Engineer: The target is the phosphocarrier protein HPr from Lachnospiraceae.

Target sequence: MVEGVARISNPTGLHARSASQFTHFTNKFKCKIHLVQDDVISNAKSILNVLVLGLEQGMDVTVRVDGPNEKNVLKEVINYIETLED

Starting nanobody sequence: QVQLVESGGGLVQAGGSLRLSCAASGSIASALYLGWYRQAPGKQRELVAAIDRGGNPLYADSVKGRFTISRDNAKNTVYLQMNSLKPGDTAVYYCNLRRRYGLRIRSYWGQGTQVTVSS

Predicted structure:
């Protein structure tokens, strides 16, 4: 299992459309992927669990990845979050 | 600080109904999300339902059509109406409040209320 911090950079954050696109992206990997904020651990493959985090522009979120190729998957997920565009 | 106290749990027969309440010690009007989670023995805590500031609900697939989340900002209370209960709904139910403080979001949890559904 590996962890890293991603910063939300897009104006609308991880809501509605961007949350749906994010979960579509994360579902491509065999790894377990979680977003961690405060003491809430959310399945990053579930749009409902992503939405309830309330992630907005400028916020940090911890990405947790556990599984095959986890170090590279972590880099890809962090990069995806940090390069989101509206 | 916000304190959350759940109530309304109990023992009910399958097919029955329960209404859970979560009373907050402070205003819930500005909360980003209010939610109900549940945890069965030996399982991970899972999201059941959430409601945003605008009153838009979200439900896990396992409870959609049977459970209803609502909020009463005047009473600082969030509710979970649970209908058509099944033994698989047996769990401790936790209330969760998420509030924004600038670029930080804090979560607050209640102590939980036990729901037991007998067949």
């Amino acid at each position: 299992m590996v962890e890293g911090v991603a910063r939300i950079s897009n104006p609308t954050g991880l809501h509605a459309r961007s949350a749906s696109q994010f979960t579509h992206f994360t579902n491509k990997f065999k790894c377990k992927i979680h977003l961690v904020q405060d003491d809430v651990i959310s399945n990053a493959k579930s749009i409902l669990n992503v939405l309830v985090l309330g992630l907005e522009q400028g916020m940090d979120v911890t990405v947790r990845v556990d599984g095959p190729n986890e170090k590279n998957v972590l880099k890809e997920v962090i990069n995806y979050i940090e390069t989101l565009e509206d | 600080q916000v304190q959350l106290v759940e109530s309304g749990g109990g023992l009910v027969q399958a097919g029955g109904s329960l209404r859970l309440s979560c009373a907050a010690s402070g205003s819930i009007a500005s909360a980003l999300y209010l939610g109900w989670y549940r945890q069965a023995p030996g399982k991970q805590r899972e999201l059941v339902a959430a409601i945003d500031r605008g009153g838009n609900p979200l439900y896990a697939d396992s409870v959609k059509g049977r459970f209803t989340i609502s909020r009463d900002n005047a009473k600082n209370t969030v509710y979970l109406q649970m209908n058509s209960l099944k033994p698989g709904d047996t769990a401790v139910y936790y209330c969760n409040l998420r509030r924004r403080y600038g670029l930080r979001i804090r979560s607050y949890w209640g102590q939980g209320t036990q729901v037991t559904v007998s067949s």

Analyst: The structures and binding changes discussed here are computational predictions, not experimental observations.

Engineer: The binder's Tyr33, numbered sequentially along the chain, sits in CDR1 against target Leu51 and Val52. What's the binding verdict on Y33F?

Analyst: Indifferent: no real change is predicted, so the starting design remains the baseline. Phenylalanine covers the same residues, suggesting that the hydroxyl adds little.

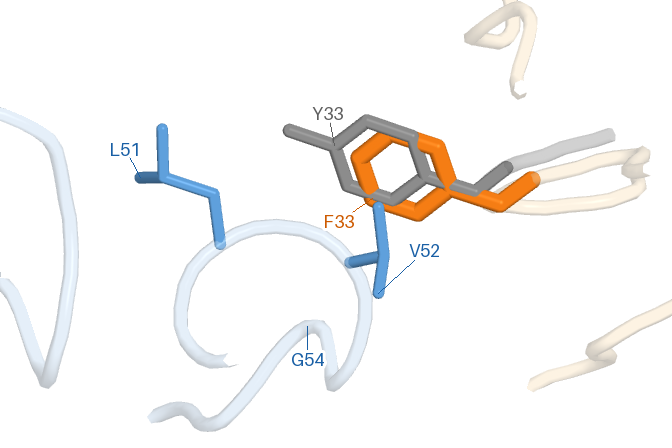
Y33F with target Leu51, Val52 and Gly54, showing the old side chain in gray, the new one in orange and target residues in blue. In every panel, a dashed line is a polar contact in that particular model; the description keeps to bonds found in a majority of the models.

Engineer: In CDR3, Arg98 hydrogen-bonds to target Gln37 and the backbone of Val52 and Leu53, and rests against Leu53. I claim R98S binds better than the baseline. Agree or disagree?

Analyst: Disagree; predicted binding is far worse. No reliable binding arrangement emerges, probably because serine is too short to reach those partners.

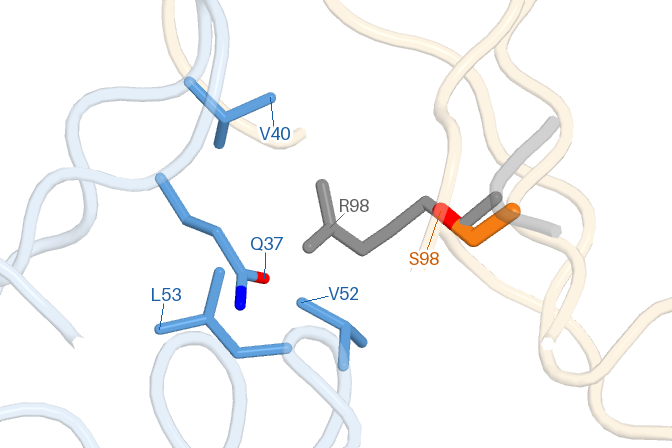
R98S with target Gln37, Val40, Val52 and Leu53.

Engineer: The backbone of CDR3's Ser107 hydrogen-bonds to target Asp38. Would S107R be a step backward?

Analyst: Yes, modelled binding worsens sharply. The binder cannot be placed with confidence; arginine may be too bulky here, despite the acidic target loop nearby.

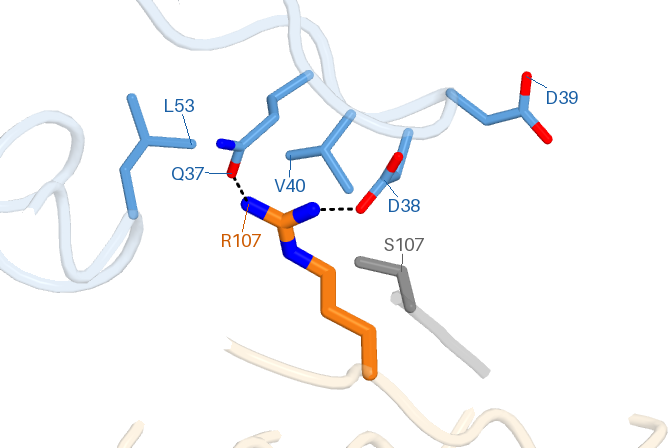
S107R with target Gln37, Asp38, Asp39 and Val40.

Engineer: Ile105 in CDR3 lies against target Gln37, Gly54 and Met59. Should I prioritize I105Q?

Analyst: No, predicted binding falls. Glutamine still touches target Gln37 and Met59, bonds to Gln37 through its own backbone, and bonds to the Leu53 backbone. Binder Tyr33 and Arg100 also gain hydrogen bonds, while Arg98 loses its bond to target Gln37. The new bonds may not repay the cost of burying a long polar side chain.

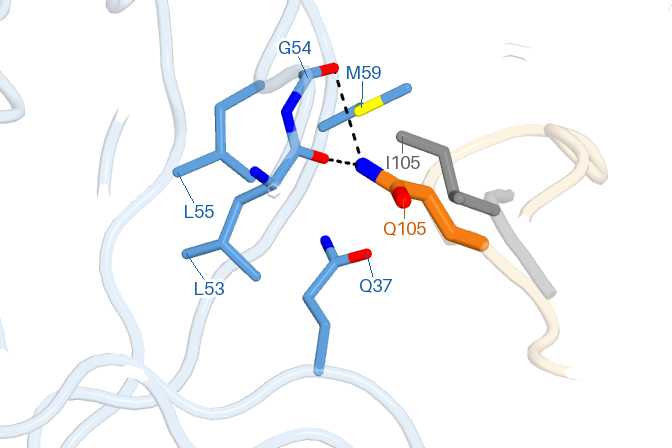
I105Q with target Gln37, Leu53, Gly54 and Met59.

Engineer: R98W puts a large ring where binder Arg98 bonds to target Gln37, Val52 and Leu53. If built, would it beat the baseline?

Analyst: Probably not; it is expected to fall far short. No convincing complex forms, suggesting that bulk cannot replace arginine's flexible reach and hydrogen-bond donors.

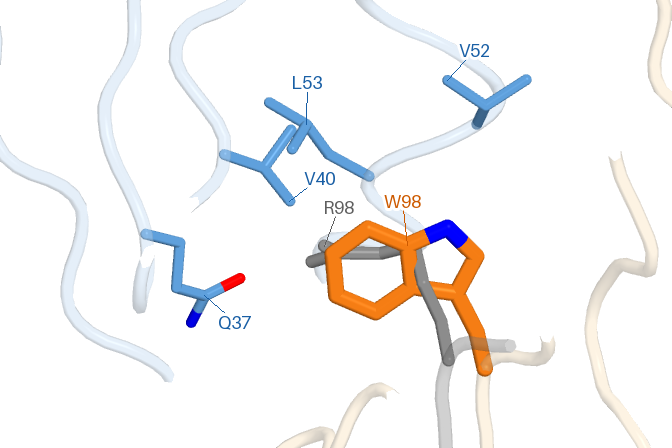
R98W with target Gln37, Val40, Val52 and Leu53.

Engineer: Leu58 in CDR2 contacts target Leu48 and Leu51. What's the verdict on L58E?

Analyst: Unfavorable: weaker predicted binding. Glutamate keeps only target Leu48, and its charge probably suits this hydrophobic helix poorly.

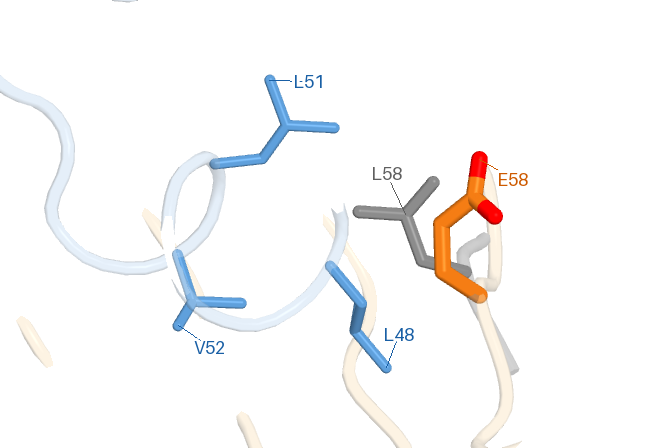
L58E with target Leu48, Leu51 and Val52.

Engineer: I105S shrinks the binder side chain lying against target Gln37, Gly54 and Met59. My claim is that it beats the baseline. Do you agree?

Analyst: I agree, it is predicted to bind better and becomes the baseline. Serine only grazes the target, but binder Arg53 gains a salt bridge to target Glu56, binder Leu32 meets that same glutamate, and binder Tyr33 reaches target Gly54. Binder Arg98 trades away some hydrogen bonding, and binder Leu103 leaves target Gly58. A residue smaller than isoleucine or glutamine may let the other loops settle closer.

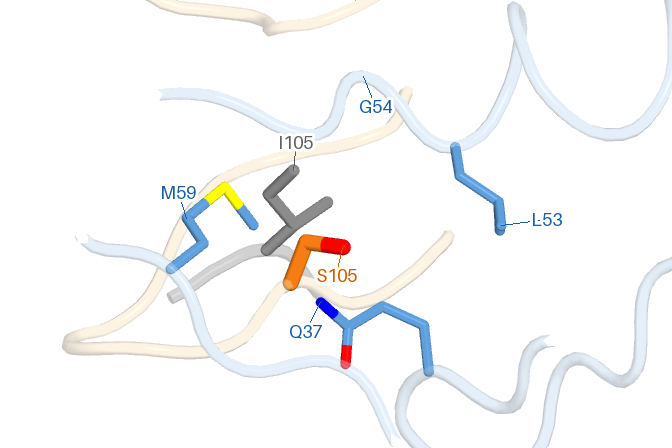
I105S with target Gln37, Leu53, Gly54 and Met59.

Engineer: Binder Arg98 now bonds to the target backbone at Gln37 and Leu53, and leans on Val40 and Leu53. Would R98L be a step backward?

Analyst: Yes, a large one in the predictions, with no dependable placement of the binder. Leucine offers hydrophobic contact but no side-chain hydrogen bonds, which this position seems to need.

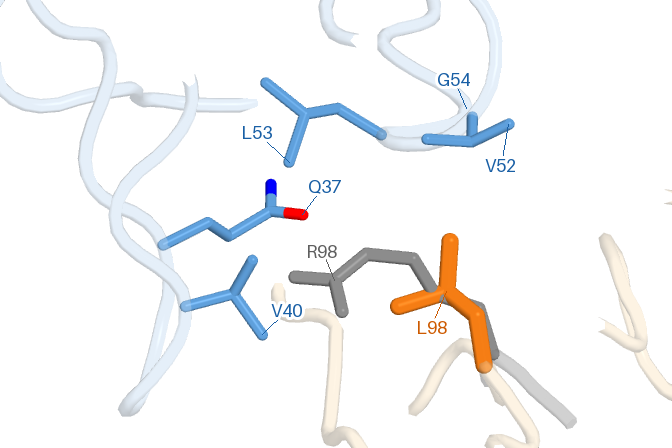
R98L with target Gln37, Val40, Val52 and Leu53.

Engineer: Binder Ser107 now just brushes target Val40. Should I prioritize S107N?

Analyst: Yes, computed binding rises, and the edit joins the baseline. Asparagine hydrogen-bonds to target Asp39 and the Gln37 backbone, contacts Val40, and bonds to Asp38 through its own backbone. Binder Arg98 swaps a bond to the target backbone from Leu53 to Val52. A compact amide seems to fit this polar loop, reaching farther than serine without arginine's bulk.

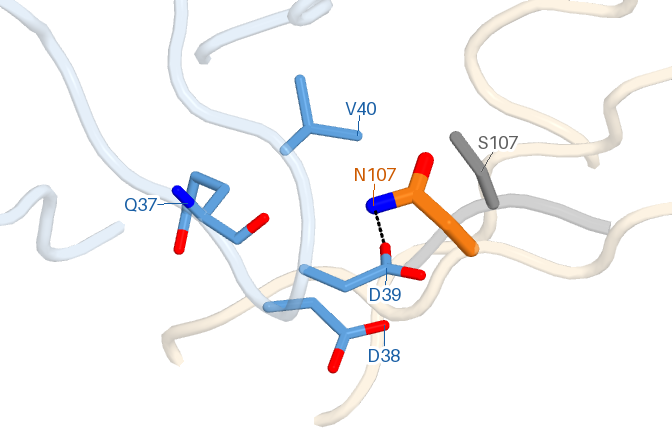
S107N with target Gln37, Asp38, Asp39 and Val40.

Engineer: Arg106 in CDR3 makes only glancing contact with target Asp38. Assuming R106K were built, would it beat the baseline?

Analyst: Most likely, yes, according to the prediction, so it is carried forward. Lysine keeps both the positive charge and the faint contact, and the contacts don't explain the gain.

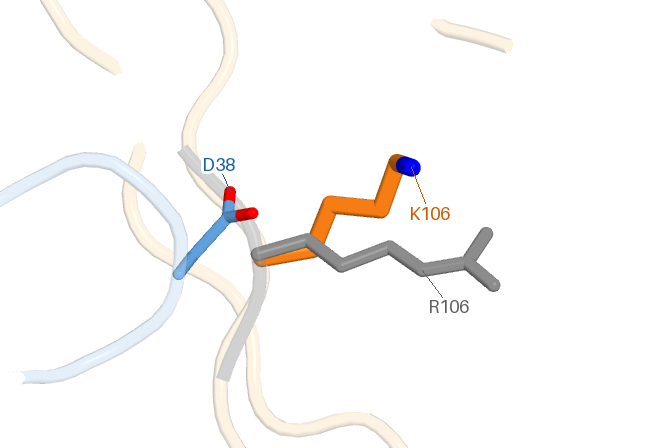
R106K with target Asp38.

Engineer: Binder Leu58 now covers target Leu48, Leu51 and Val52. What's the verdict on L58V?

Analyst: Indifferent: predicted binding is about the same, so leucine stays. Valine reaches only target Leu48, while binder Ala50 and Arg104 pick up target Val52 and Val61, respectively. Glutamate has similarly reduced contact and fares worse, so staying nonpolar may matter more than length.

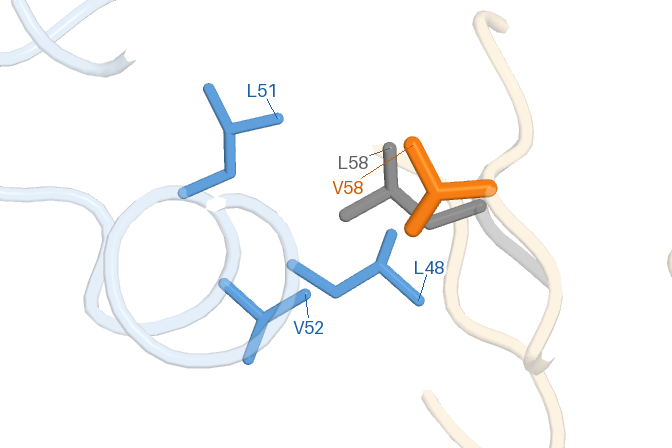
L58V with target Leu48, Leu51 and Val52.

Engineer: Ala50 in CDR2 scarcely reaches target Val52. I claim A50P is a better binder. Agree or disagree?

Analyst: Disagree; it is modelled to bind worse. Proline contacts target Leu48 and Val52, but binder Leu58 loses its hold on that valine. The ring may crowd its neighbor or strain the binder's backbone.

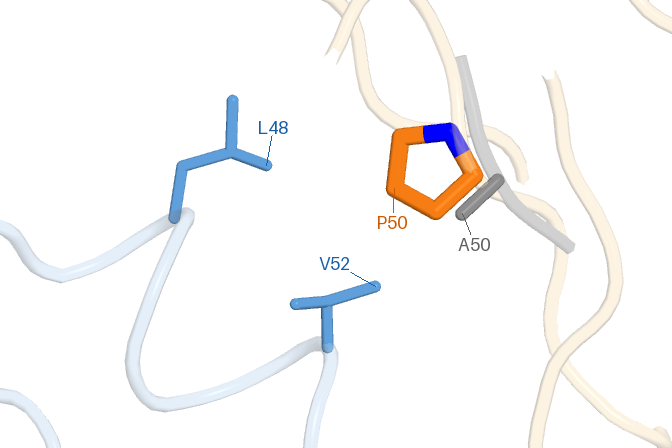
A50P with target Leu48 and Val52.

Engineer: Binder Tyr33 now spans target Leu51, Val52 and Gly54. Would Y33V be a step backward?

Analyst: Yes, predicted binding worsens. Valine touches only target Val52, which binder Leu58 loses, though binder Leu32 and Arg104 add contacts elsewhere. A short, branched side chain probably cannot cover the surface as an aromatic ring does.

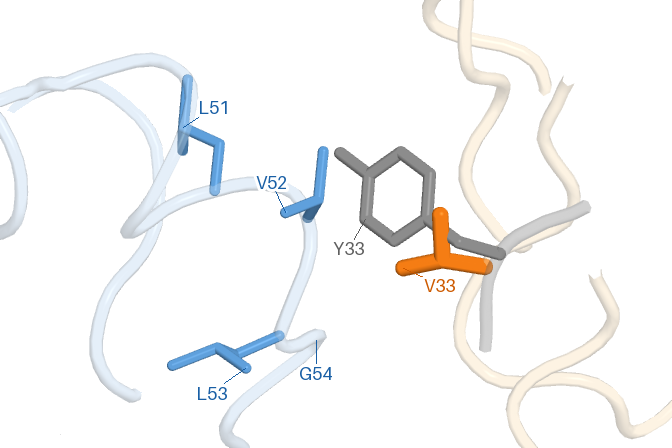
Y33V with target Leu51, Val52, Leu53 and Gly54.

Engineer: Tyr59 in CDR2 only skims target Leu48. Does Y59E deserve priority?

Analyst: Not particularly; computed binding is essentially unchanged, and the baseline stands. Glutamate's contact is just as faint, so this position is probably peripheral enough to tolerate a charge.

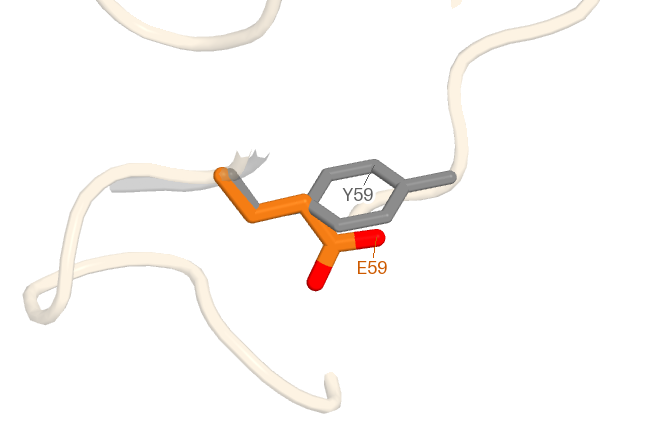
Y59E, with no target residue close enough to be drawn.

Engineer: Y33N replaces the binder's ring over target Leu51, Val52 and Gly54 with an amide. Would that variant beat the baseline?

Analyst: Probably not; it is predicted to fall short. Asparagine hydrogen-bonds to the backbone of target Val52, which apparently does not make up for the ring's lost packing.

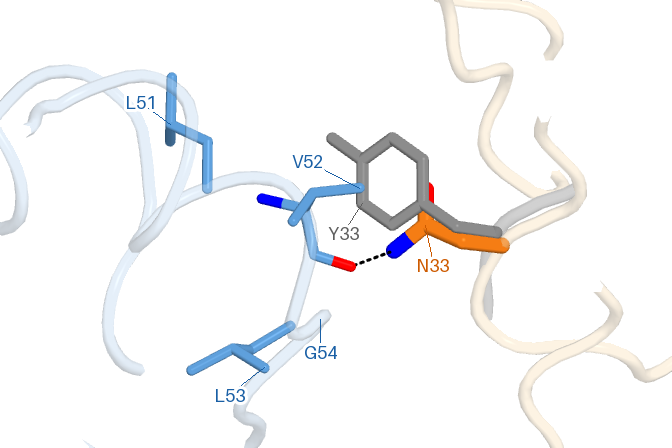
Y33N with target Leu51, Val52, Leu53 and Gly54.

Engineer: In the current baseline, binder Arg98 bonds to the backbone of target Val52 and rests on Leu53. What's the verdict on R98W in this setting?

Analyst: Unfavorable: much weaker predicted binding, again without a trustworthy bound structure. Arginine has fewer contacts than at the start, yet its shape and polar tip still appear necessary.

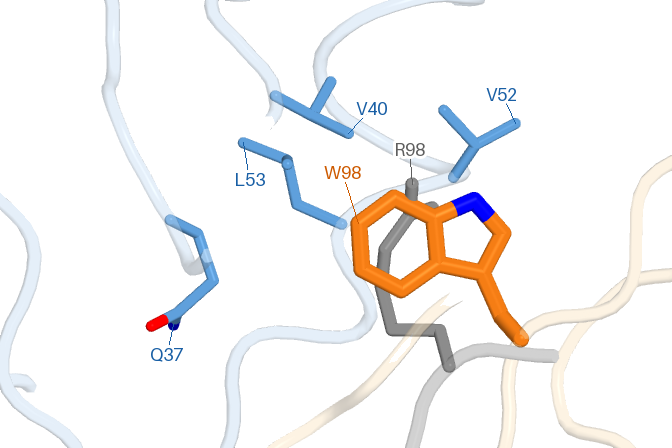
R98W with target Gln37, Val40, Val52 and Leu53.

Engineer: Leu32 in CDR1 sits against target Glu56. I claim L32K improves on the baseline. Do you agree?

Analyst: No, it is predicted to bind far worse. Lysine touches target Gly54 and forms a salt bridge with Glu56, but binder Arg53 loses its own bridge there. Binder Tyr33 and Leu58 also lose some packing, despite gains in CDR3. Lysine probably competes for a glutamate already served by binder Arg53 and Arg100.

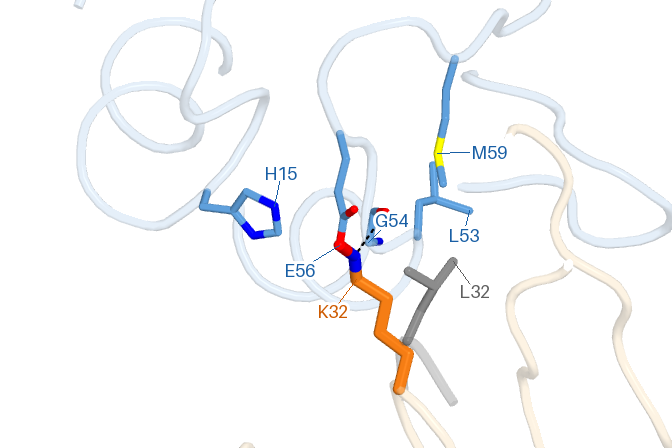
L32K with target His15, Leu53, Gly54, Glu56 and Met59.

Engineer: A50I enlarges the binder alanine that lightly touches target Val52. Would it be a step backward?

Analyst: Yes, modelled binding drops steeply. Isoleucine presses on target Val52 while binder Leu58 loses that contact, and new contacts from binder Tyr33, Arg98 and Leu103 don't compensate. Together with proline, this suggests there is little spare room here.

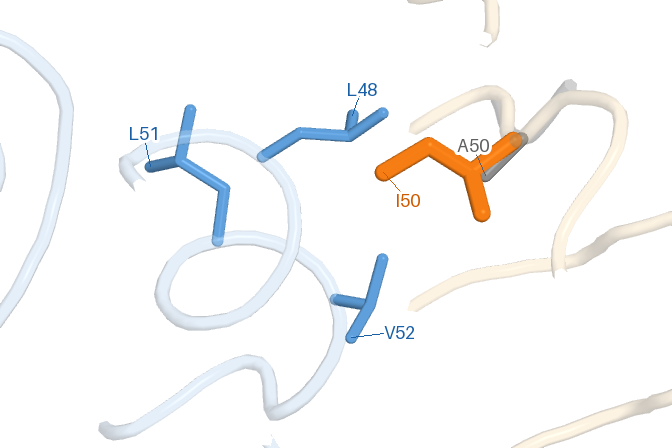
A50I with target Leu48, Leu51 and Val52.

Engineer: Which design comes out best overall?

Analyst: The one carrying I105S, R106K and S107N, all in CDR3. It is predicted to bind far better than the start, with a confidently modelled interface.

Final sequence: QVQLVESGGGLVQAGGSLRLSCAASGSIASALYLGWYRQAPGKQRELVAAIDRGGNPLYADSVKGRFTISRDNAKNTVYLQMNSLKPGDTAVYYCNLRRRYGLRSKNYWGQGTQVTVSS

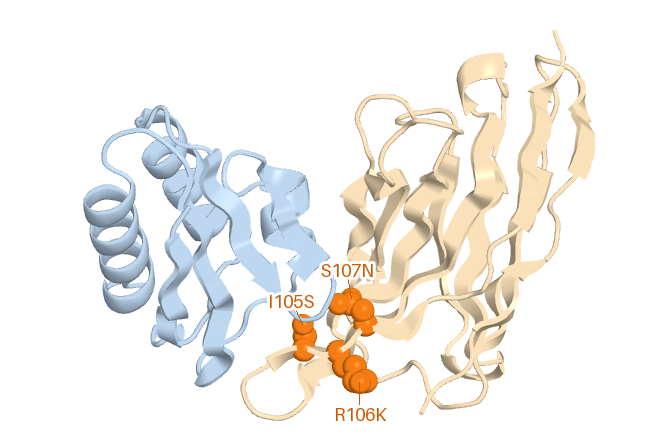
The whole final complex, with the target in pale blue, the binder in pale orange and the side chains changed by I105S, R106K and S107N as orange spheres.

Engineer: What does this target want from a binder?

Analyst: The predictions favor hydrophobic cover for the target helix at Leu48, Leu51 and Val52. The binder supplies it through an aromatic ring at 33, framework Leu47 and a nonpolar residue at 58. They also strongly favor binder Arg98, which bonds to that helix's backbone and which serine, leucine and tryptophan all fail to replace.

Around this patch, they favor polar partners for the target's acidic loops. Binder Asn107 engages target Asp38 and Asp39, with binder Trp109 also bonding to the latter. Binder Arg53 and Arg100 pair with target Glu56, and binder Leu103 meets target Asp60 backbone to backbone. The roles of binder Leu47, Arg53, Arg100, Leu103 and Trp109 rest on modelled contacts alone, since no variant changes them. A small serine is preferred at binder position 105, as is lysine at 106 for unclear reasons.

On the binder, the predictions argue against enlarging Ala50, removing the ring at 33, or placing glutamate at 58, glutamine at 105, lysine at 32 or arginine at 107. A nearby acidic residue on the target is not reason enough to add a positive charge.